# A nanobody against a bacterial thioesterase domain

The surface that this nanobody covers on its target, a bacterial thioesterase domain-containing protein, consists mainly of a hydrophobic helix near the N-terminus and the polar, charged end of the chain. All structures and binding outcomes here come from computation, and none is measured.

Target sequence: MLQLFEKHQIIYFFMLKSSLSINVAWGHCDPANIVFYPNYFIWFDQSSHLLFDKAGANMSSLMKEFGVVGLPIVDAHSEFLAPSSYGDMIEVTSWVSEWRDKTLITSHEIHNKGRLAVKGTEVRIWAKPHPEDPNRLQGQSIPDSLRSRFEG

Starting nanobody: EVQLVESGGGLVQPGGSLRLSCAASGFTSEDRIMAWFRQAPGKEREGVSGINLKYGYLYYADSVKGRFTISSDNAKNTVYLQMNSLRPEDTAVYYCARLRFRYGKSGNRDVTPYWGKGTLVTVSS

Co-folded model of the target and the binder:
Amino acid sequence: MLQLFEKHQIIYFFMLKSSLSINVAWGHCDPANIVFYPNYFIWFDQSSHLLFDKAGANMSSLMKEFGVVGLPIVDAHSEFLAPSSYGDMIEVTSWVSEWRDKTLITSHEIHNKGRLAVKGTEVRIWAKPHPEDPNRLQGQSIPDSLRSRFEG
Amino acid sequence: EVQLVESGGGLVQPGGSLRLSCAASGFTSEDRIMAWFRQAPGKEREGVSGINLKYGYLYYADSVKGRFTISSDNAKNTVYLQMNSLRPEDTAVYYCARLRFRYGKSGNRDVTPYWGKGTLVTVSS
């Protein structure tokens, strides 16, 4: 129990994370003066790209080094726990929370003045163009060399 | 064959500074993270700072940001922790660690820390 809990804390401490500060503007808000929810997904995506840049895994480098099209999203989910309003400063923190054979999960937290306001996840696939259908992707196993850039 | 040797601990007054050193030997390039942990009496061991030796990423606990600075000298296989503006709550045994990460199937991950013997830091009037 203690040893397993300690390992999880070590793993989290050394995960690569991105941070993105957003000043909530008038144009981000709906008529109720709270953030219009699609903007949270725009911010998740921006924060994910900062994370990938930190890891040397931006879209152009992934194609050049690995021959993949990048990390397209195949599923996205959010929980809206508290609203944010015009004039708020919010912090988006992002990391890769789970690694699977051909997919990974990016996780996001948005804090408003220290309060957790929004949670998000995106499932991204490690994929090349499908050899038989140019409108489809073919998933590939994620190399350990990619994962080590994010987790040590 | 692996070794981590800490030095630089001691007694210092509040507001003072200390520099910890950790010399490592017997590790491979796969063991990319060197770190400092601390354990105060009656408390659990906690992460303080770390450095990814390959990519240069730096890690700090919130409680030490702005006061502690981690650095490395790769030619000497040595990592340093500069501790400034020390407070009594920084009193602890400080352990150097080298971390080996392993990735299992289905997204499992594991870490094997290799610990030094520790060096005592006491911040007291």

Residues are numbered sequentially along each chain, without an antibody numbering scheme. Every mutation is in the binder, and each variant is made from and compared with the baseline, the best design so far.

## CDR2 and CDR3 around the helix and C-terminus

Judged against the starting design, tyrosine 57 to arginine with lysine 105 to arginine confers improved predicted binding, and both are kept. Arg57 preserves the tyrosine's contacts with target Leu16 and Lys54 and adds hydrogen bonds to the backbone of target Arg149 and Gly152, the C-terminal residue. Arg105 forms salt bridges with target Asp101 and Asp144, where lysine had no stable partner. Either mutation could account for the gain.

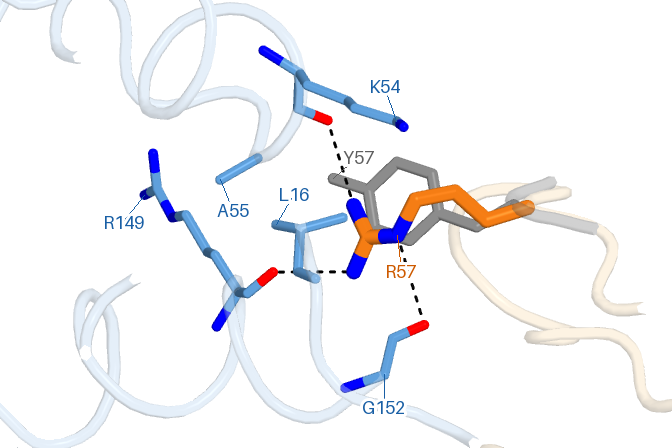
Tyrosine 57 to arginine, with the old side chain gray, the new one orange, and target Leu16, Lys54, Arg149 and Gly152 blue. Each close-up shows one of several predicted models, with close polar atoms joined by dashes; only those that persist from model to model count as bonds in the text.

For tyrosine 59 to serine, phenylalanine 101 to valine and arginine 109 to tyrosine together, predicted binding is lower. Ser59 loses the hydrogen bond to target Gly152, Val101 no longer rests against target Ile10, Ile11 and Phe14, and Tyr109 keeps only target Ile11. The losses are spread too widely to blame one mutation.

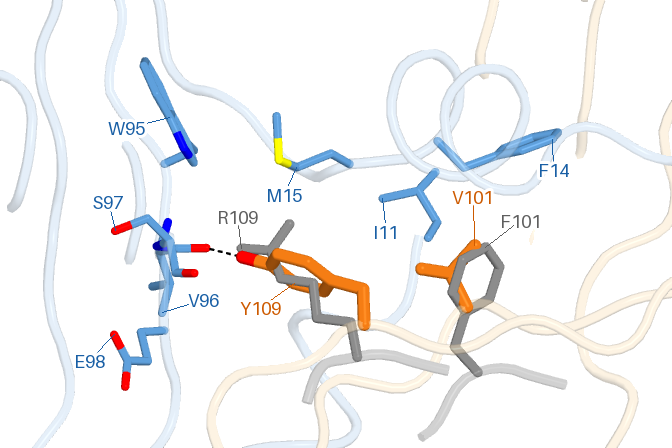
Arginine 109 to tyrosine and phenylalanine 101 to valine, with target Ile11, Phe14, Met15 and Val96.

When valine 111 to isoleucine is applied, contact with the target should weaken. Ile111 still meets target Ile10 and Ile11, but valine's packing and backbone hydrogen bond with target Lys7 disappear. Even one extra carbon may displace CDR3 from the helix.

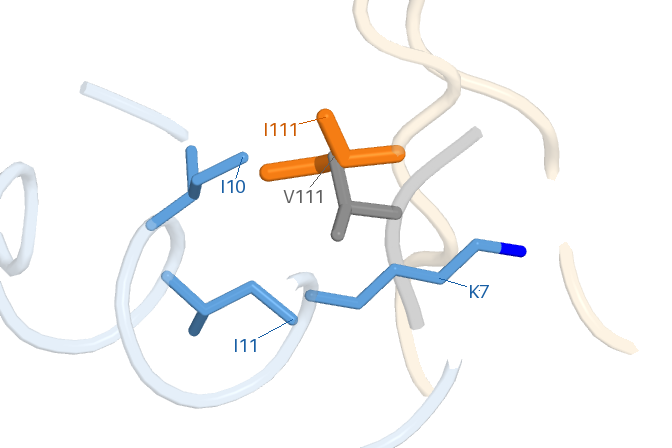
Valine 111 to isoleucine, with target Lys7, Ile10 and Ile11.

Given asparagine 52 to phenylalanine, the model would expect greatly diminished binding. The ring lies against target Ser148, Glu151 and Gly152 but cannot replace the amide's hydrogen bond to the Gly152 backbone. It probably covers a polar group without satisfying it.

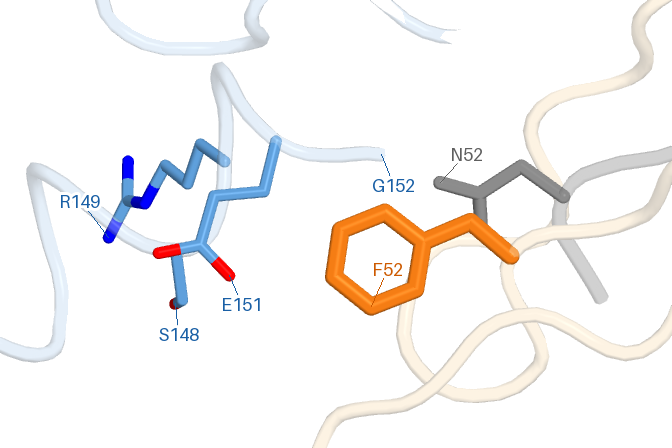
Asparagine 52 to phenylalanine, with target Ser148, Glu151 and Gly152.

Tyrosine 55 to leucine with tyrosine 103 to glutamate is predicted to reduce binding. Leu55 only grazes target Arg149, on which tyrosine rested. Glu103 gives up the ring's contacts with target Trp99, Phe150 and Glu151 and brings a negative charge near target Asp144. Lost packing and repulsion may both contribute.

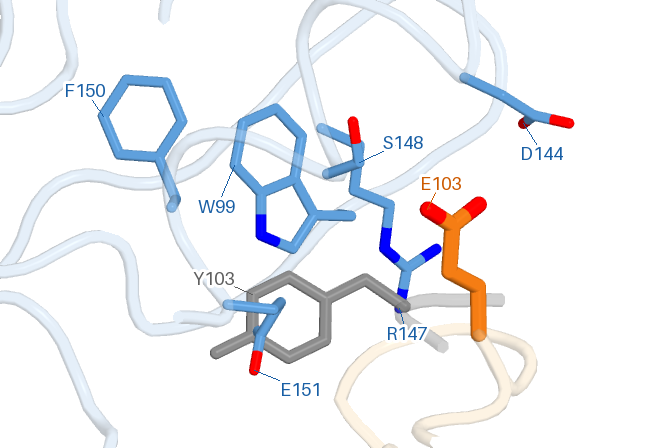
Tyrosine 103 to glutamate, with target Trp99, Asp144, Phe150 and Glu151.

## CDR3 between the helix and the strands

Against the baseline, arginine 109 to proline confers improved predicted binding and is carried forward. Proline retains contact with target Ile11 and Met15 while giving up target Val96 and Ser97. Binder Phe101 now reaches Met15, and binder Arg102 pairs with target Glu151, although Arg105 loses its salt bridges. A compact, nonpolar ring that restrains the loop plausibly suits this hydrophobic spot.

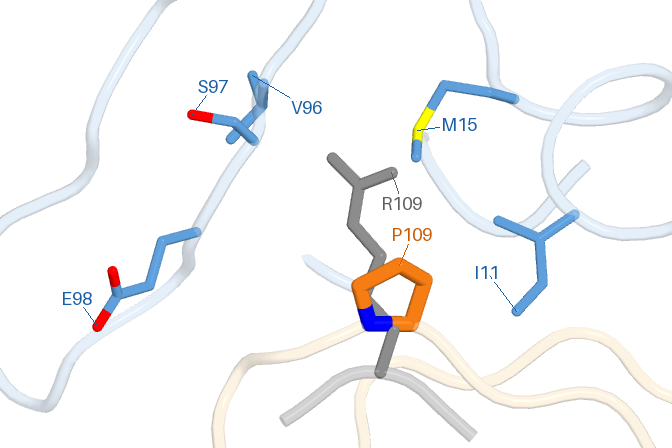
Arginine 109 to proline, with target Ile11, Met15, Val96 and Ser97.

For valine 111 to tyrosine, computed binding is lower. Tyrosine touches target Lys7 and Ile10 but loses Ile11, and the salt bridge from binder Arg102 disappears. As with isoleucine, a larger side chain seems to fit the helix less well.

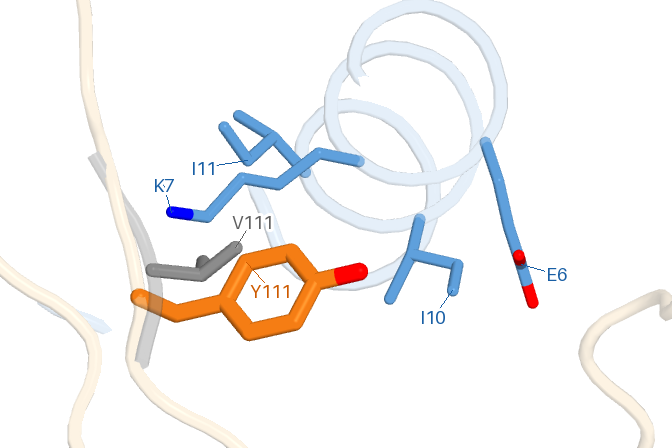
Valine 111 to tyrosine, with target Lys7, Ile10 and Ile11.

With phenylalanine 101 to asparagine, the interface is expected to weaken. The ring lay against target Ile11, Phe14, Met15 and Glu151, whereas the amide makes only glancing contact. A small polar group is probably a poor partner for this largely nonpolar patch.

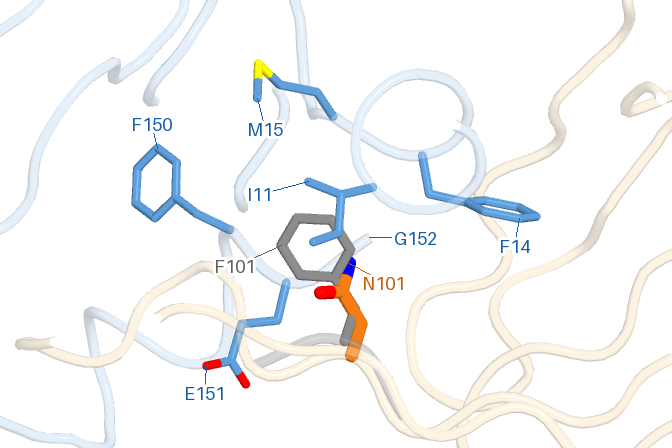
Phenylalanine 101 to asparagine, with target Ile11, Phe14, Met15 and Glu151.

Given phenylalanine 101 to leucine, tyrosine 103 to serine and asparagine 108 to aspartate, the model would expect essentially unaltered binding, so the baseline stays. Leu101 keeps most of the ring's partners. Ser103 trades packing against target Trp99 and Phe150 for side-chain hydrogen bonds to target Arg147 and Glu151, while Asp108 has no lasting contact. Gains and losses may cancel.

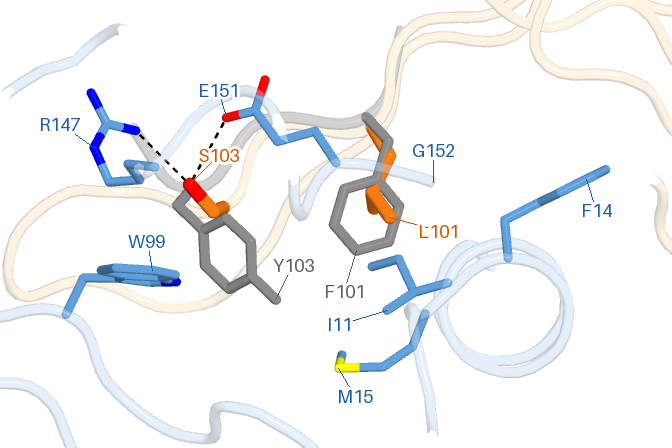
Tyrosine 103 to serine and phenylalanine 101 to leucine, with target Phe14, Trp99, Arg147 and Glu151.

Arginine 57 to tyrosine, tyrosine 59 to aspartate and tyrosine 103 to arginine together are predicted to reduce binding sharply. The nanobody adopts a different pose, in which positions 57 and 59 both lose their hydrogen bonds to target Gly152. Arg103 pairs with target Asp144 and Glu151 but sits near the positive target Arg147. These new salt bridges apparently cannot replace the lost hold on the C-terminus.

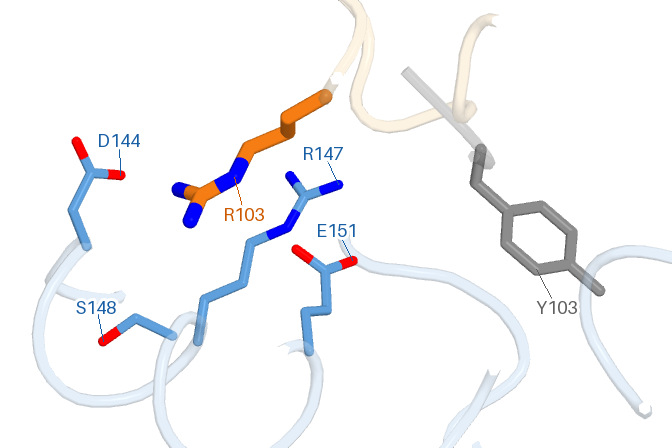
Tyrosine 103 to arginine, with the old binder laid onto the new pose, and target Asp144, Arg147 and Glu151.

Relative to the baseline, leucine 99 to isoleucine, tyrosine 103 to phenylalanine and asparagine 108 to proline confer improved predicted binding, and all three are kept. Ile99 covers target Ile10 and Phe14 as leucine did. Phe103 loses the hydrogen bond to target Val96 but adds target Met15 to the ring's neighbors, which include target Trp99 and Phe150. Pro108 has no stable contact and may act by stiffening the loop. The individual contributions remain unresolved.

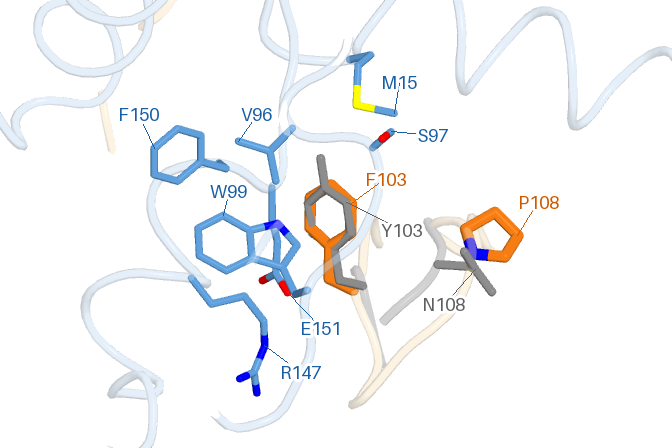
Tyrosine 103 to phenylalanine and asparagine 108 to proline, with target Met15, Val96, Trp99 and Phe150.

For phenylalanine 101 to leucine alone, predicted binding is about steady, and phenylalanine stays. Leucine keeps target Glu151 but loses Phe14 and Met15, so the contacts do not explain the tolerance. Together with the asparagine result, this suggests that hydrophobic character matters more than aromaticity here.

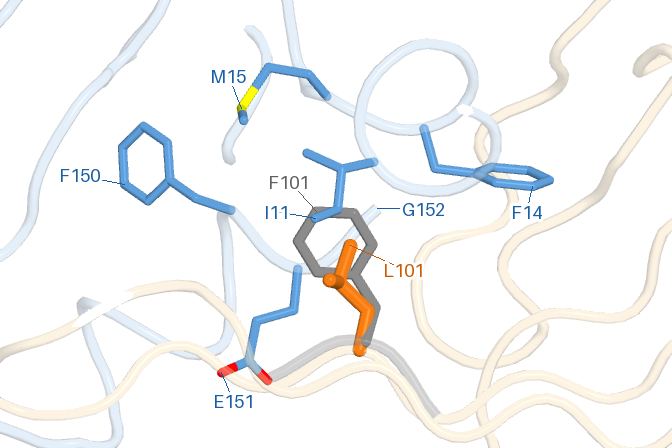
Phenylalanine 101 to leucine, with target Phe14, Met15 and Glu151.

## The C-terminal contacts and the flanks of the site

When arginine 57 to glycine is applied, contact with the target should weaken greatly. Packing against target Leu16 vanishes, along with the hydrogen bonds to the backbone of target Arg149 and Gly152. This single mutation points to the long, hydrogen-donating side chain as an anchor, though glycine may also loosen CDR2.

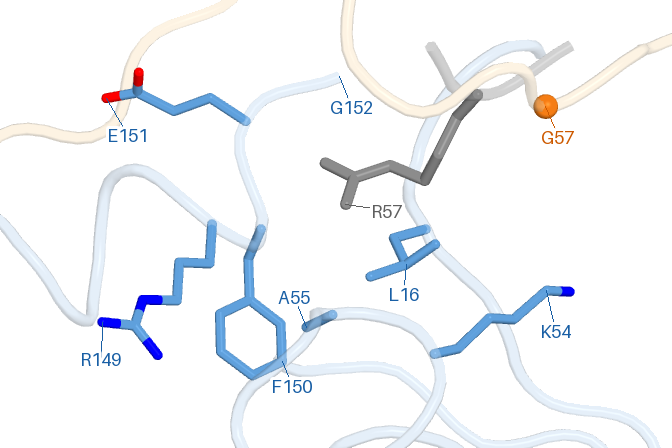
Arginine 57 to glycine, with target Leu16, Arg149 and Gly152.

Given asparagine 52 to aspartate, the model would expect diminished binding. Despite its similar shape, aspartate cannot donate the amide's hydrogen bonds to the backbone of target Glu151 and Gly152, and it adds negative charge beside an acidic chain end. Binder Arg57 and Tyr59 also lose their bonds to Gly152, suggesting that the three work as a network.

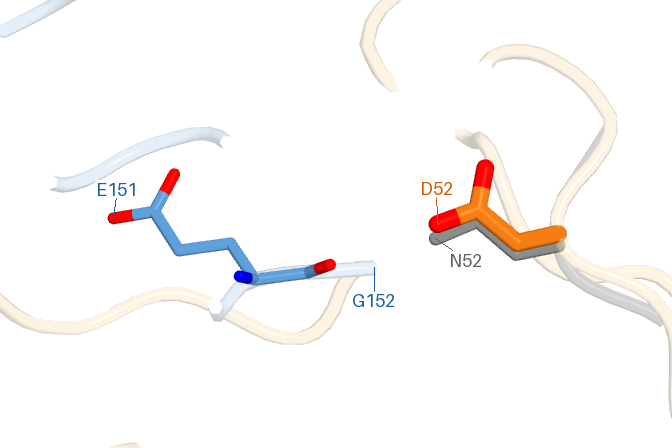
Asparagine 52 to aspartate, with target Glu151 and Gly152.

Arginine 105 to glutamate is predicted to do little to binding and is not adopted. In this baseline the arginine merely brushes target Trp99, Arg100 and Asp101, and glutamate is similarly detached. Tolerance of a charge reversal suggests that the position is now peripheral.

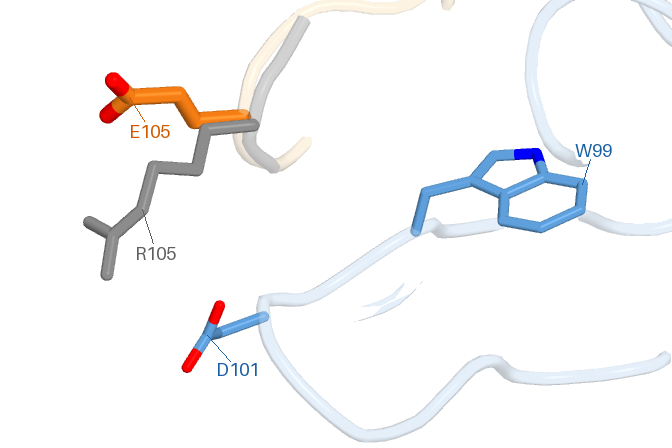
Arginine 105 to glutamate, with target Trp99 and Asp101.

Compared with the baseline, alanine 35 to tyrosine, proline 109 to asparagine and proline 113 to tryptophan confer greatly diminished predicted binding. The original residues all face the target helix: Ala35 meets Phe14, Pro109 meets Ile11 and Met15, and Pro113 meets Ile10. The variant cannot be placed reliably on the target, so its contacts are unknown. Crowding by the two large rings is one possible cause.

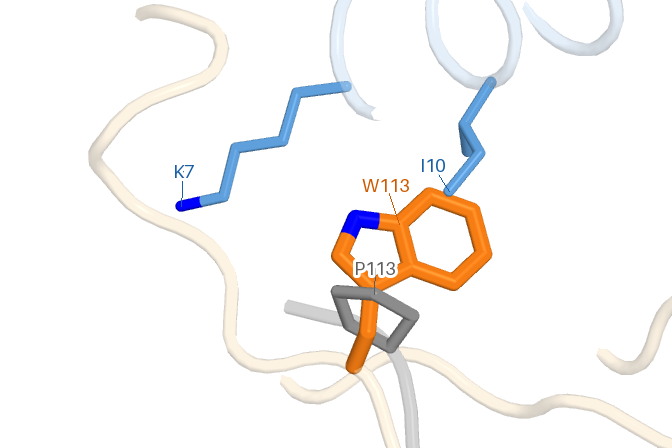
Proline 113 to tryptophan, with the variant laid onto the earlier design's pose, and target Lys7 and Ile10.

For asparagine 52 to aspartate with arginine 105 to tyrosine, predicted binding is lower. Tyr105 only skims target Trp99 and Arg147, while the hydrogen bonds from binder positions 52, 57 and 59 to target Gly152 again disappear. Aspartate alone has the same effect, making it the likely cause.

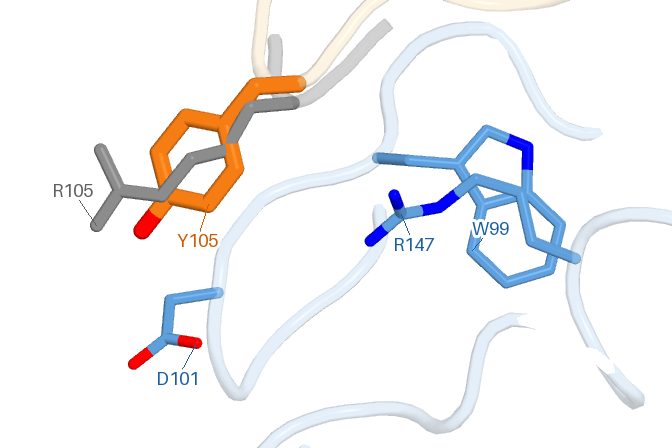
Arginine 105 to tyrosine, with target Trp99, Asp101 and Arg147.

## The whole interface

The best design carries Arg57, Ile99, Phe103, Arg105, Pro108 and Pro109. Its interface is modelled with confidence, and its predicted binding is far better than that of the starting nanobody.

Final nanobody: EVQLVESGGGLVQPGGSLRLSCAASGFTSEDRIMAWFRQAPGKEREGVSGINLKYGRLYYADSVKGRFTISSDNAKNTVYLQMNSLRPEDTAVYYCARIRFRFGRSGPPDVTPYWGKGTLVTVSS

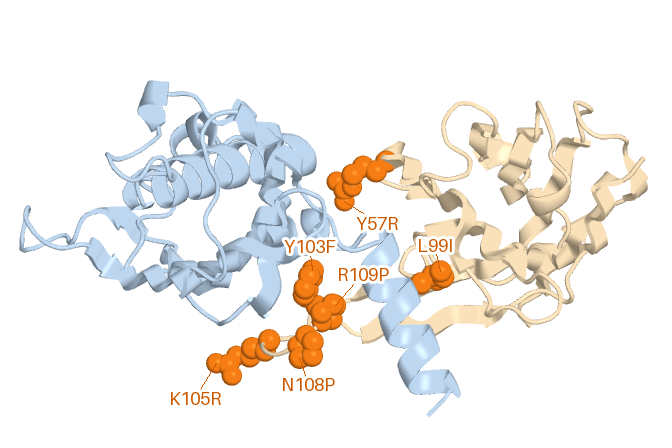
The final complex, with the target pale blue, the binder pale orange and side chains that differ from the start as orange spheres.

At the target's C-terminus, the predictions favor hydrogen-bond donors: binder Asn52, Arg57 and Tyr59 converge on the backbone of target Gly152, while binder Arg32 and Arg102 pair with target Glu151.

Over target Ile10, Ile11, Phe14 and Met15, they favor closely fitted nonpolar side chains: isoleucine or leucine at binder position 99, phenylalanine or leucine at 101, proline at 109 and valine at 111. The best design also sets Phe103 against target Met15, Trp99 and Phe150, although serine there is tolerated in one combination. Position 105 appears permissive.

The predictions argue against an acid or bulky ring at 52, removing the side chain at 57, a small polar residue at 101 and enlarging 111. Seen only in combined mutations, and so less certain, are the costs of a small residue at 59, a charge at 103 and bulk at 35 and 113.